# A nanobody against a Streptomyces peptidase inhibitor

The target was a peptidase inhibitor family I36 protein from Streptomyces.

Target sequence: MALLPTPANAAASAWSCPVGDFCAYTGDNGAGSRCNWTGDDPDWTNGLIVCGWAAGTRVQSVFNNGTTGAPVSAYTATSYGGTKVFCLARGSQLNLSGVGTYLRSHTWDC

Starting nanobody, numbered sequentially along the chain: QVQLVESGGGLVQVGGSLRLSCVVSGSDFSRYYVGWYRQAPGKRREMVADISGSGNPYYAGSVKGRFTISRDNAKKTSYLQMNNVKPEDTGVYYCRLSRQGAYWGQGTQVTVSS

The predicted pose of the binder on its target:
Amino acid sequence: MALLPTPANAAASAWSCPVGDFCAYTGDNGAGSRCNWTGDDPDWTNGLIVCGWAAGTRVQSVFNNGTTGAPVSAYTATSYGGTKVFCLARGSQLNLSGVGTYLRSHTWDC
Amino acid sequence: QVQLVESGGGLVQVGGSLRLSCVVSGSDFSRYYVGWYRQAPGKRREMVADISGSGNPYYAGSVKGRFTISRDNAKKTSYLQMNNVKPEDTGVYYCRLSRQGAYWGQGTQVTVSS
Repeated sequence: MALLPTPANAAASAWSCPVGDFCAYTGDNGAGSRCNWTGDDPDWTNGLIVCGWAAGTRVQSVFNNGTTGAPVSAYTATSYGGTKVFCLARGSQLNLSGVGTYLRSHTWDC
Repeated sequence: QVQLVESGGGLVQVGGSLRLSCVVSGSDFSRYYVGWYRQAPGKRREMVADISGSGNPYYAGSVKGRFTISRDNAKKTSYLQMNNVKPEDTGVYYCRLSRQGAYWGQGTQVTVSS
């Protein structure tokens, strides 16, 4: 059984993310499905912007492609609750540990 | 350059109503998400309500059904209508703009008396 499950080619490894956005991905190294935000989002599954995979799929990697220098914090519960999983500096690309985690909200500060 | 000024705070009786305003200058207001937060003495600042640039709102569970967030992009202003207020609504209320970062206002005090 070959786990060559990287159909996502250069795009996934390029960490595709609109300039100014925070991006979250279902695969490592910016691969898989992506959601992205310009502002805060208190509920990824409802409300301001809906990330269609967030309810059922763990985040594996994240990218702060912001332009203001602000970091991003992301949380396991809505309304910025639960556990703060990271404080991600501008420009940083991060693979989450293990099998990733479910995220539900984020803010543009720590 | 970006400035946020909250107003409308004050003393209100339990069960009463109060409307807060956040006037913004120095920005393209319509591109920012607006949040209202509050901080009670000795507690952490907490989200109360958020609204997207296009007007889609979201509320914390503790205020849903009692508070309404809105925005008027032409006046660069966000409003927080607080109805049926409770003692636990007492605190300093802050306006926050977010878009690739955030700006905060200085806050306005709300005190709910019985």

All structures and binding effects described here came from computation rather than measurement.

## The CDR3 tip

The first mutant was Asp50→His + Gln100→Arg + Gly101→Glu. In CDR2, Asp50 had packed against the target's Pro42 and Leu48 and hydrogen-bonded to its Tyr80. In CDR3, Gln100 had lain against target Gly20 and Trp108 and hydrogen-bonded to Thr38, Thr67 and Thr68, while Gly101 had only grazed the surface. The predicted consequence was greatly strengthened binding, and the mutant became the incumbent, the best design so far.

Arg100 kept the backbone bonds to target Thr38 and Thr68, adding a salt bridge to Asp21 and a hydrogen bond to the Gly20 backbone. His50 packed against target Asp40 and Pro42, and Glu101 against Thr68, although the binder's Arg99 drew away from Thr38. Adding a cation and removing a carboxylate near target aspartates plausibly helped, but the credit could not be divided.

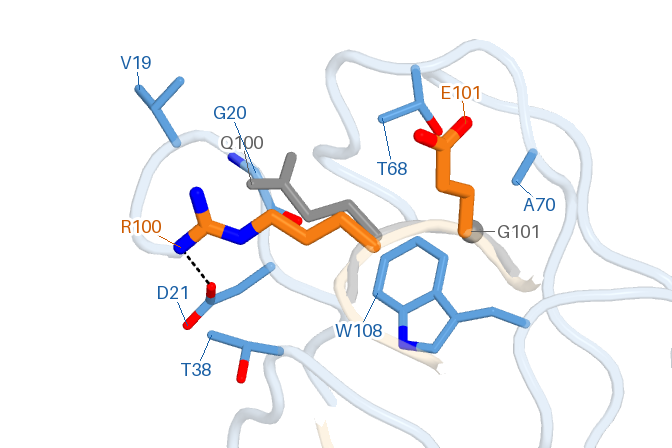
Gln100→Arg and Gly101→Glu near target Gly20, Asp21, Thr38 and Thr68, with old side chains gray, new ones orange and target residues blue. The close-ups each come from a single predicted structure, whose polar contacts are dashed; the text goes by what most predictions agree on, which may be fewer bonds.

Arg100→Lys changed only the residue paired with target Asp21 and Gly20. Predicted affinity fell sharply relative to the incumbent, and no reliable binding mode emerged. Since lysine kept the charge, the site probably depended on arginine's longer reach and its flat guanidinium group, which can donate hydrogen bonds in several directions.

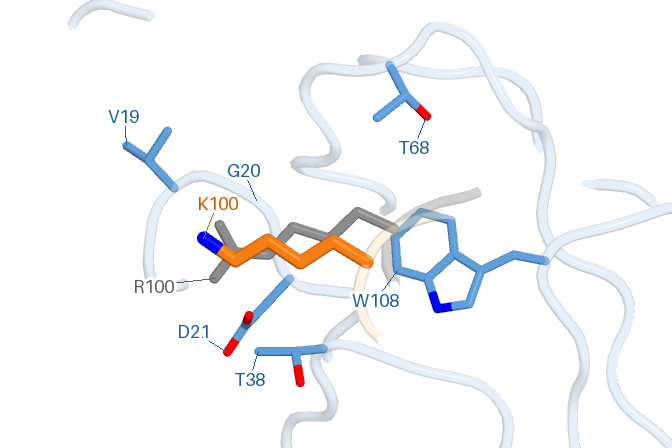
Arg100→Lys beside target Gly20, Asp21, Thr38 and Trp108.

Ser52→Asn + Arg99→Lys + Arg100→Phe replaced the same arginine and two residues that brushed the target, Ser52 at Leu48 and Arg99 at Thr38 and Gly39. In the model, these mutations strongly disfavored binding, leaving the complex poorly defined. Phenylalanine's inability to form a salt bridge was a likely cause, though not an isolated one.

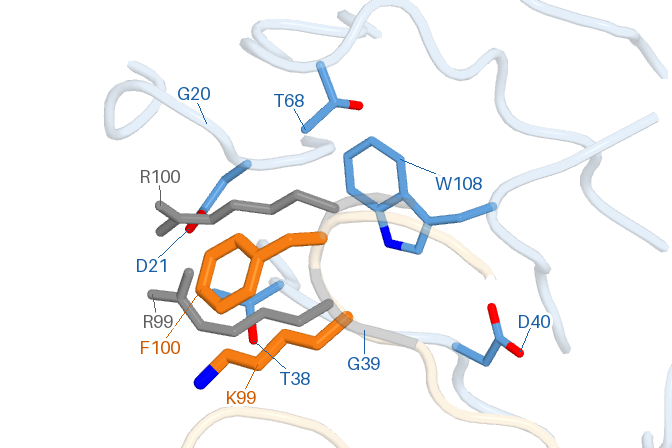
Arg100→Phe and Arg99→Lys near target Asp21, Thr38 and Gly39, with the mutant superposed on the incumbent's pose.

## Along the target's Thr38–Asp43 loop

In Tyr33→Leu + Tyr58→Lys + Ser98→Tyr, the outgoing Tyr33 of CDR1 had covered target Gly39 and Leu48. Tyr58 of CDR2 had rested on target Pro42 and Asp43, hydrogen-bonding to the latter, and Ser98 of CDR3 had bonded to the Asp40 backbone. Binding afterward was, as a tentative prediction, much reduced, and the binder found no dependable placement. Losing two rings and crowding a serine site could each have contributed.

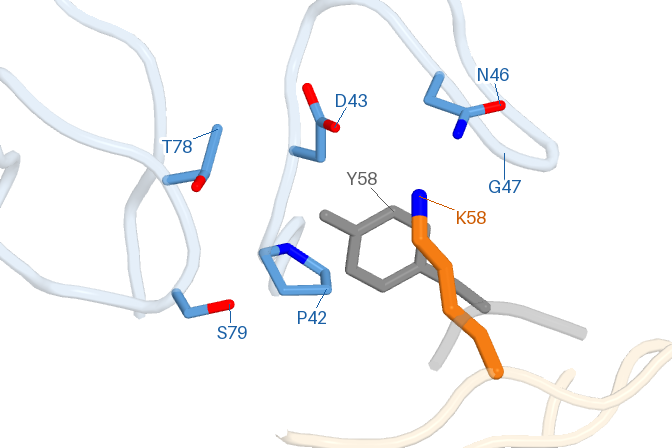
Tyr58→Lys near target Pro42, Asp43 and Ser79.

Arg99→Tyr altered a residue that only skimmed target Thr38 and Gly39. With it, the binder was predicted to rank above the incumbent, and the mutation was carried forward. Tyr99 packed against target Thr38, suggesting that a rigid ring covered the threonine better than a flexible charged chain did.

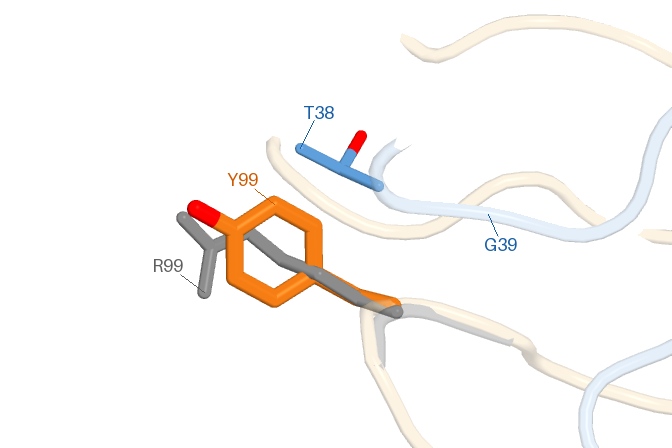
Arg99→Tyr beside target Thr38 and Gly39.

Ile51→Leu + Ser98→Leu + Arg100→Asn removed a glancing contact with target Leu48, the serine bonded to target Asp40, and the arginine paired with target Asp21. This combination greatly weakened computed binding. The binder shifted: Leu51 made no lasting contact, Leu98 lay against target Asp40 and Pro42 without the hydrogen bond, and Asn100 scarcely reached Thr38 and Gly39. New hydrogen bonds from binder Tyr37 to target Asp40 and from binder Arg96 to the target's Trp108 backbone apparently could not replace the lost CDR3 attachments.

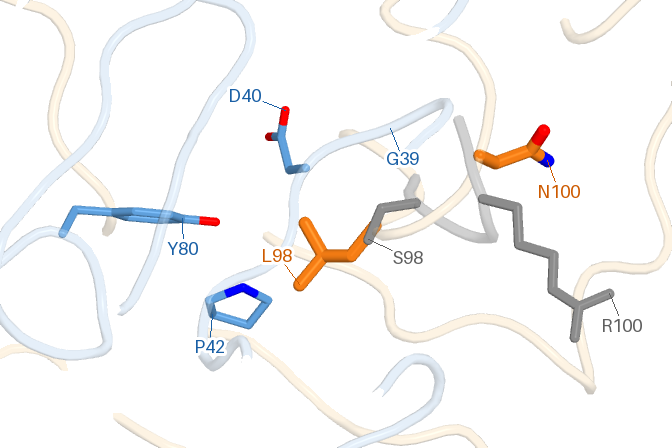
Arg100→Asn and Ser98→Leu near target Gly39, Asp40 and Pro42, with the incumbent superposed on the mutant's pose.

Tyr58→Gly + Ser98→Asn + Tyr99→Lys changed the residues lying on target Pro42 and Asp43, on Gly39 and Asp40, and on Thr38, respectively. The predicted consequence was far weaker binding, with no trustworthy complex. Two packing rings had gone, so the result said little about whether asparagine alone could stand in for Ser98.

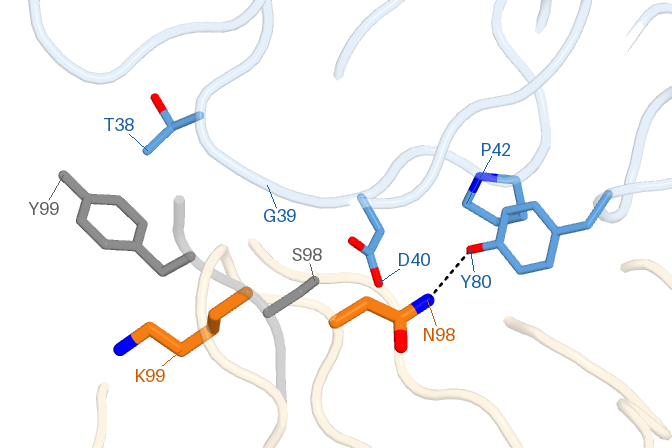
Ser98→Asn and Tyr99→Lys beside target Thr38, Gly39 and Asp40.

## The target's Asp40, Pro42 and Leu48

In Ile51→Met + Tyr58→Ile + Arg96→Asn, Ile51 had been marginal to target Leu48, Tyr58 had covered target Pro42 and Asp43, and Arg96 of CDR3 had formed salt bridges with target Asp40 and Asp109. Computed affinity dropped steeply against the incumbent's, and the binder's position became uncertain. A short, neutral asparagine could hardly span two carboxylates, although the missing ring may also have mattered.

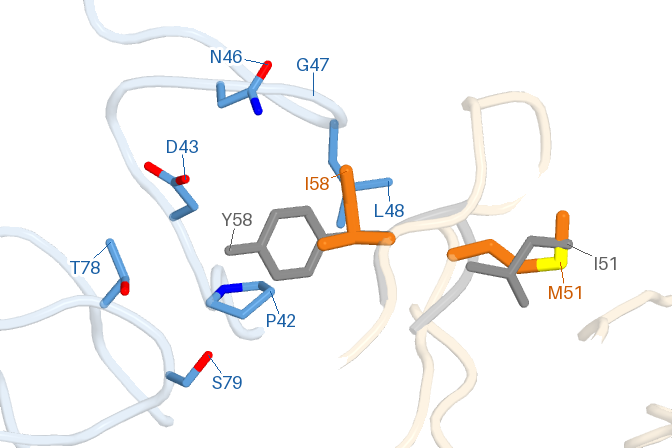
Tyr58→Ile and Ile51→Met near target Pro42, Asp43 and Leu48, with the mutant superposed on the incumbent's pose.

Tyr33→Lys + Asn56→Gly + Tyr58→Gly replaced the tyrosine on target Gly39 and Leu48, an asparagine grazing that leucine, and the tyrosine on target Pro42 and Asp43. These changes were predicted to disfavor binding heavily, and gave no credible arrangement. They probably stripped away too much packing surface, and the added glycines may have loosened CDR2.

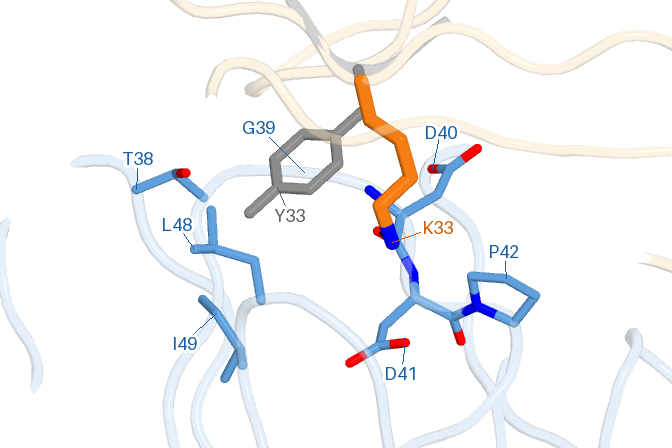
Tyr33→Lys near target Gly39, Asp40 and Leu48.

Tyr33→His put a smaller ring in place of the one covering target Gly39 and Leu48. Modelled binding appeared essentially unchanged, and the incumbent was retained. His33 stayed on target Gly39 and exchanged the Leu48 packing for a hydrogen bond to Thr38. Elsewhere, binder Met47 left target Pro42, and Tyr58 lost its bond to target Asp43. The new polar contact may have offset these losses.

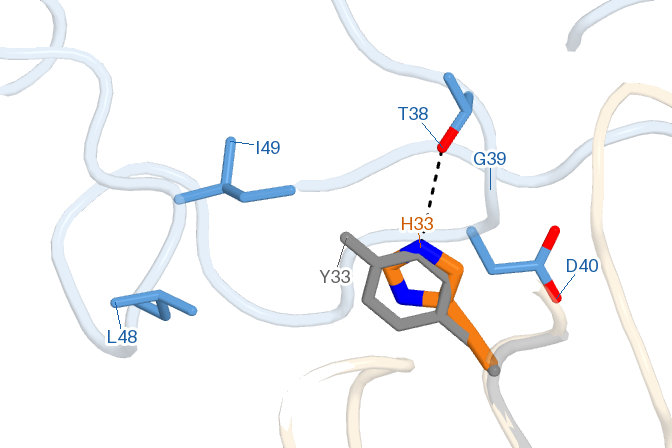
Tyr33→His beside target Thr38, Gly39 and Leu48.

His50→Phe + Asn56→Glu + Arg96→Gly affected the histidine against target Asp40, Pro42 and Leu48, the asparagine near Leu48, and the arginine bridging Asp40 and Asp109. The mutant was predicted to rank far below the incumbent and had no settled pose. Removing a cation while adding an anion was probably a poor match for this acidic surface.

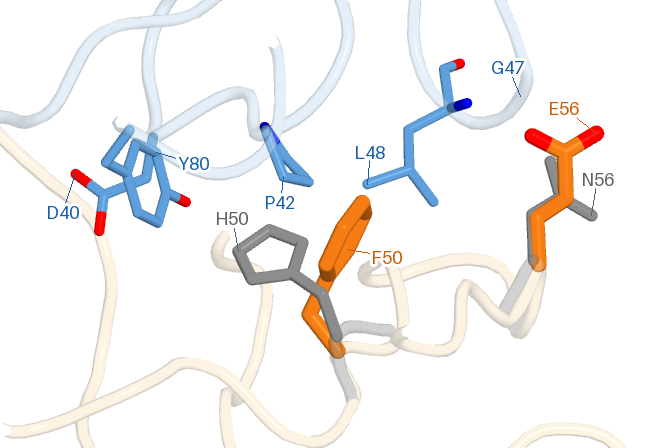
His50→Phe and Asn56→Glu near target Asp40, Pro42 and Leu48, with the mutant superposed on the incumbent's pose.

Tyr58→His tested the ring that packed on target Pro42 and Asp43 and hydrogen-bonded to the aspartate. This CDR2 mutation weakened predicted binding. His58 touched both residues but made no hydrogen bond; binder Ser52 gained packing on target Leu48, while Met47 lost it on Pro42. The Asp43 bond had vanished at no net cost in the Tyr33→His mutant, so tyrosine's larger ring may have mattered too.

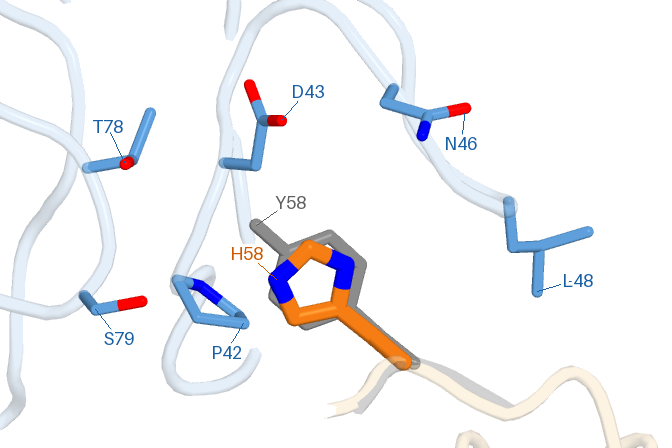
Tyr58→His beside target Pro42, Asp43 and Ser79.

Tyr33→Phe + Pro57→Gly + Arg100→Ala changed the ring on target Gly39 and Leu48, a proline at the edge of Leu48, and the arginine at target Asp21. The computed consequence was severely weakened binding, without a convincing docked structure. Given the earlier lysine result, truncating Arg100 could have sufficed, leaving the effect of Phe33 unknown.

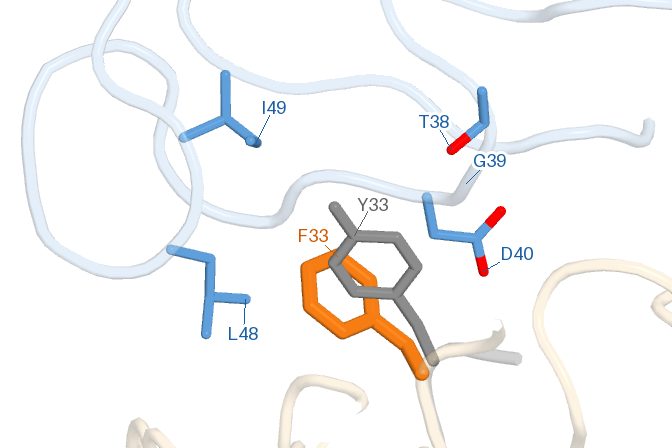
Tyr33→Phe near target Gly39 and Leu48, with the mutant superposed on the incumbent's pose.

## CDR2 and CDR1 at the rim

In Ser54→Asn + Asn56→Ile + Glu101→Gln, Ser54 had lacked a stable contact, Asn56 had just reached target Leu48, and Glu101 had rested on target Thr68. Predicted affinity increased, and this mutant became the incumbent.

Ile56 packed against target Gly47 and Leu48, Asn54 brushed Leu48, and Gln101 remained on Thr68. Binder Ser52 also closed on target Leu48, and Tyr58 moved its hydrogen bond from target Asp43 to Ser79, while His50 and Arg100 lost packing on target Leu48 and Trp108, respectively. Better hydrophobic cover of the leucine and one less negative charge were both plausible explanations, and neither was tested alone.

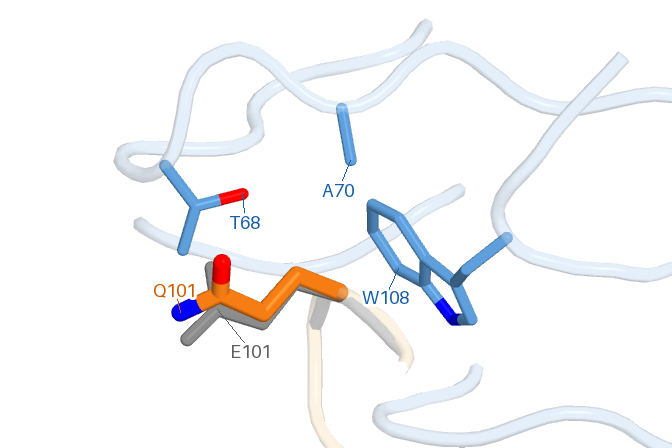
Glu101→Gln near target Thr68, Ala70 and Trp108.

Asn54→Val replaced a side chain in faint contact with target Leu48. Its influence on modelled binding was about neutral, and Asn54 was kept. Val54 did pack against the leucine, but with several binder residues already there, further cover perhaps added little.

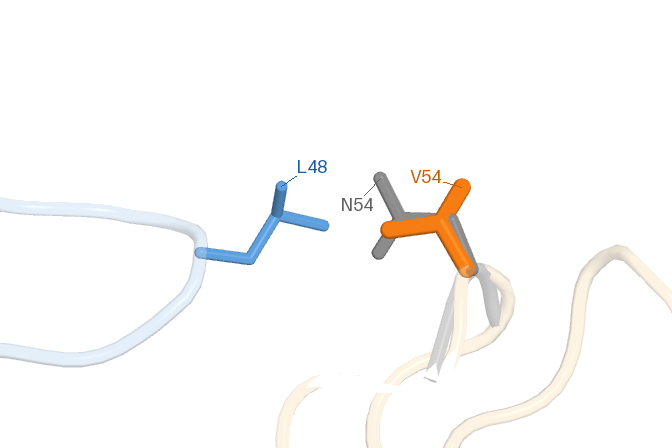
Asn54→Val beside target Leu48.

Tyr33→His + Asn54→Lys + Arg96→Ser altered the contacts with target Gly39 and Leu48 and the salt bridges to target Asp40 and Asp109. Binding was provisionally predicted to be much reduced. The binder adopted a different pose, with His33 against target Tyr80 and Thr107 and Ser96 making no stable contact. Lys54 bonded to the target's Cys110 backbone but lay near the like charge of its Lys84. As His33 had been tolerated earlier, suspicion fell on the other mutations, especially the loss of Arg96.

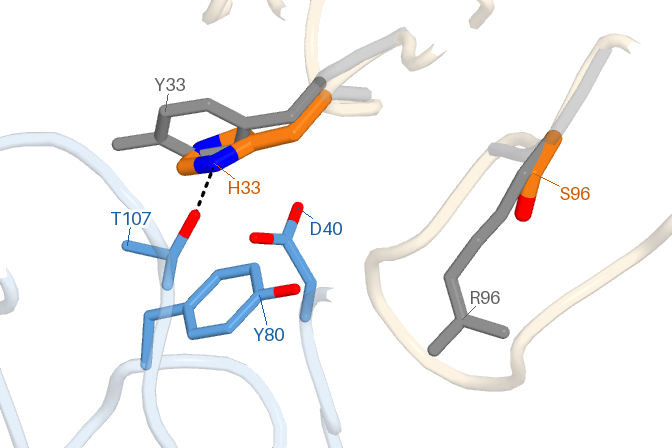
Tyr33→His and Arg96→Ser near target Asp40, Tyr80 and Thr107, with the incumbent superposed on the mutant's pose.

Tyr33→Val placed a short, branched side chain where the ring had covered target Gly39 and Leu48. With it, the binder was expected to rank below the incumbent. Val33 only grazed target Gly39 and Asp40, and a new hydrogen bond from binder His50 to target Tyr80 did not compensate. Valine apparently lacked the reach and flat face that tyrosine and histidine shared.

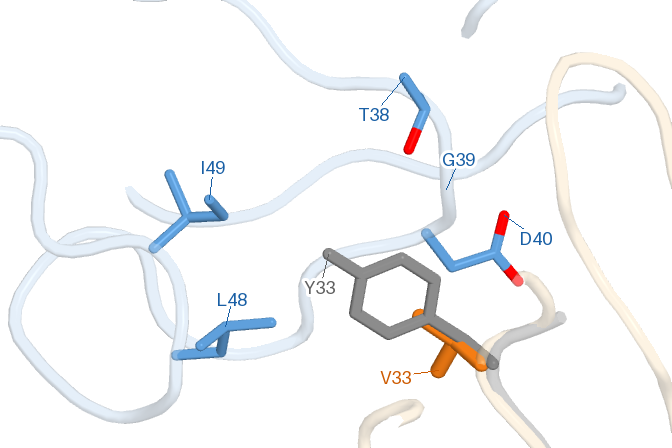
Tyr33→Val near target Gly39, Asp40 and Leu48.

## The interface as a whole

The best design carried Asp50→His + Ser54→Asn + Asn56→Ile + Arg99→Tyr + Gln100→Arg + Gly101→Gln. It was predicted to bind far better than the starting nanobody, through a confidently modelled interface.

Final sequence: QVQLVESGGGLVQVGGSLRLSCVVSGSDFSRYYVGWYRQAPGKRREMVAHISGNGIPYYAGSVKGRFTISRDNAKKTSYLQMNNVKPEDTGVYYCRLSYRQAYWGQGTQVTVSS

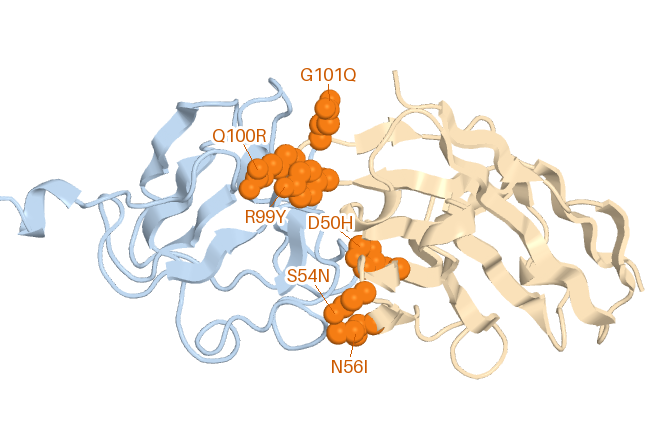
The final complex, with the target pale blue, the binder pale orange and side chains differing from the start as orange spheres.

The predictions favored two binder arginines facing the target's aspartates: Arg100 at Asp21, where even lysine fell far short, and Arg96 between Asp40 and Asp109, although Arg96 was never changed alone. Between them, the small Ser98 bonded to the target's Asp40 backbone, and its replacements, all in combined mutants, fared poorly.

They also favored rings laid over the neighboring target surface: tyrosine at binder position 99 on Thr38, tyrosine or histidine at 33 on Gly39, and tyrosine at 58 on Pro42 and Asp43. His50 against target Asp40 and Pro42, hydrophobic Ile56 against Gly47 and Leu48, and neutral Gln101 against Thr68 each arrived in a favored combination. Framework Tyr37 and Met47 packed on target Tyr80 but went untested, and binder position 54 accepted asparagine or valine. The changes to avoid, on these predictions, were replacing either arginine, enlarging Ser98, shrinking Tyr58 and giving up the ring at position 33.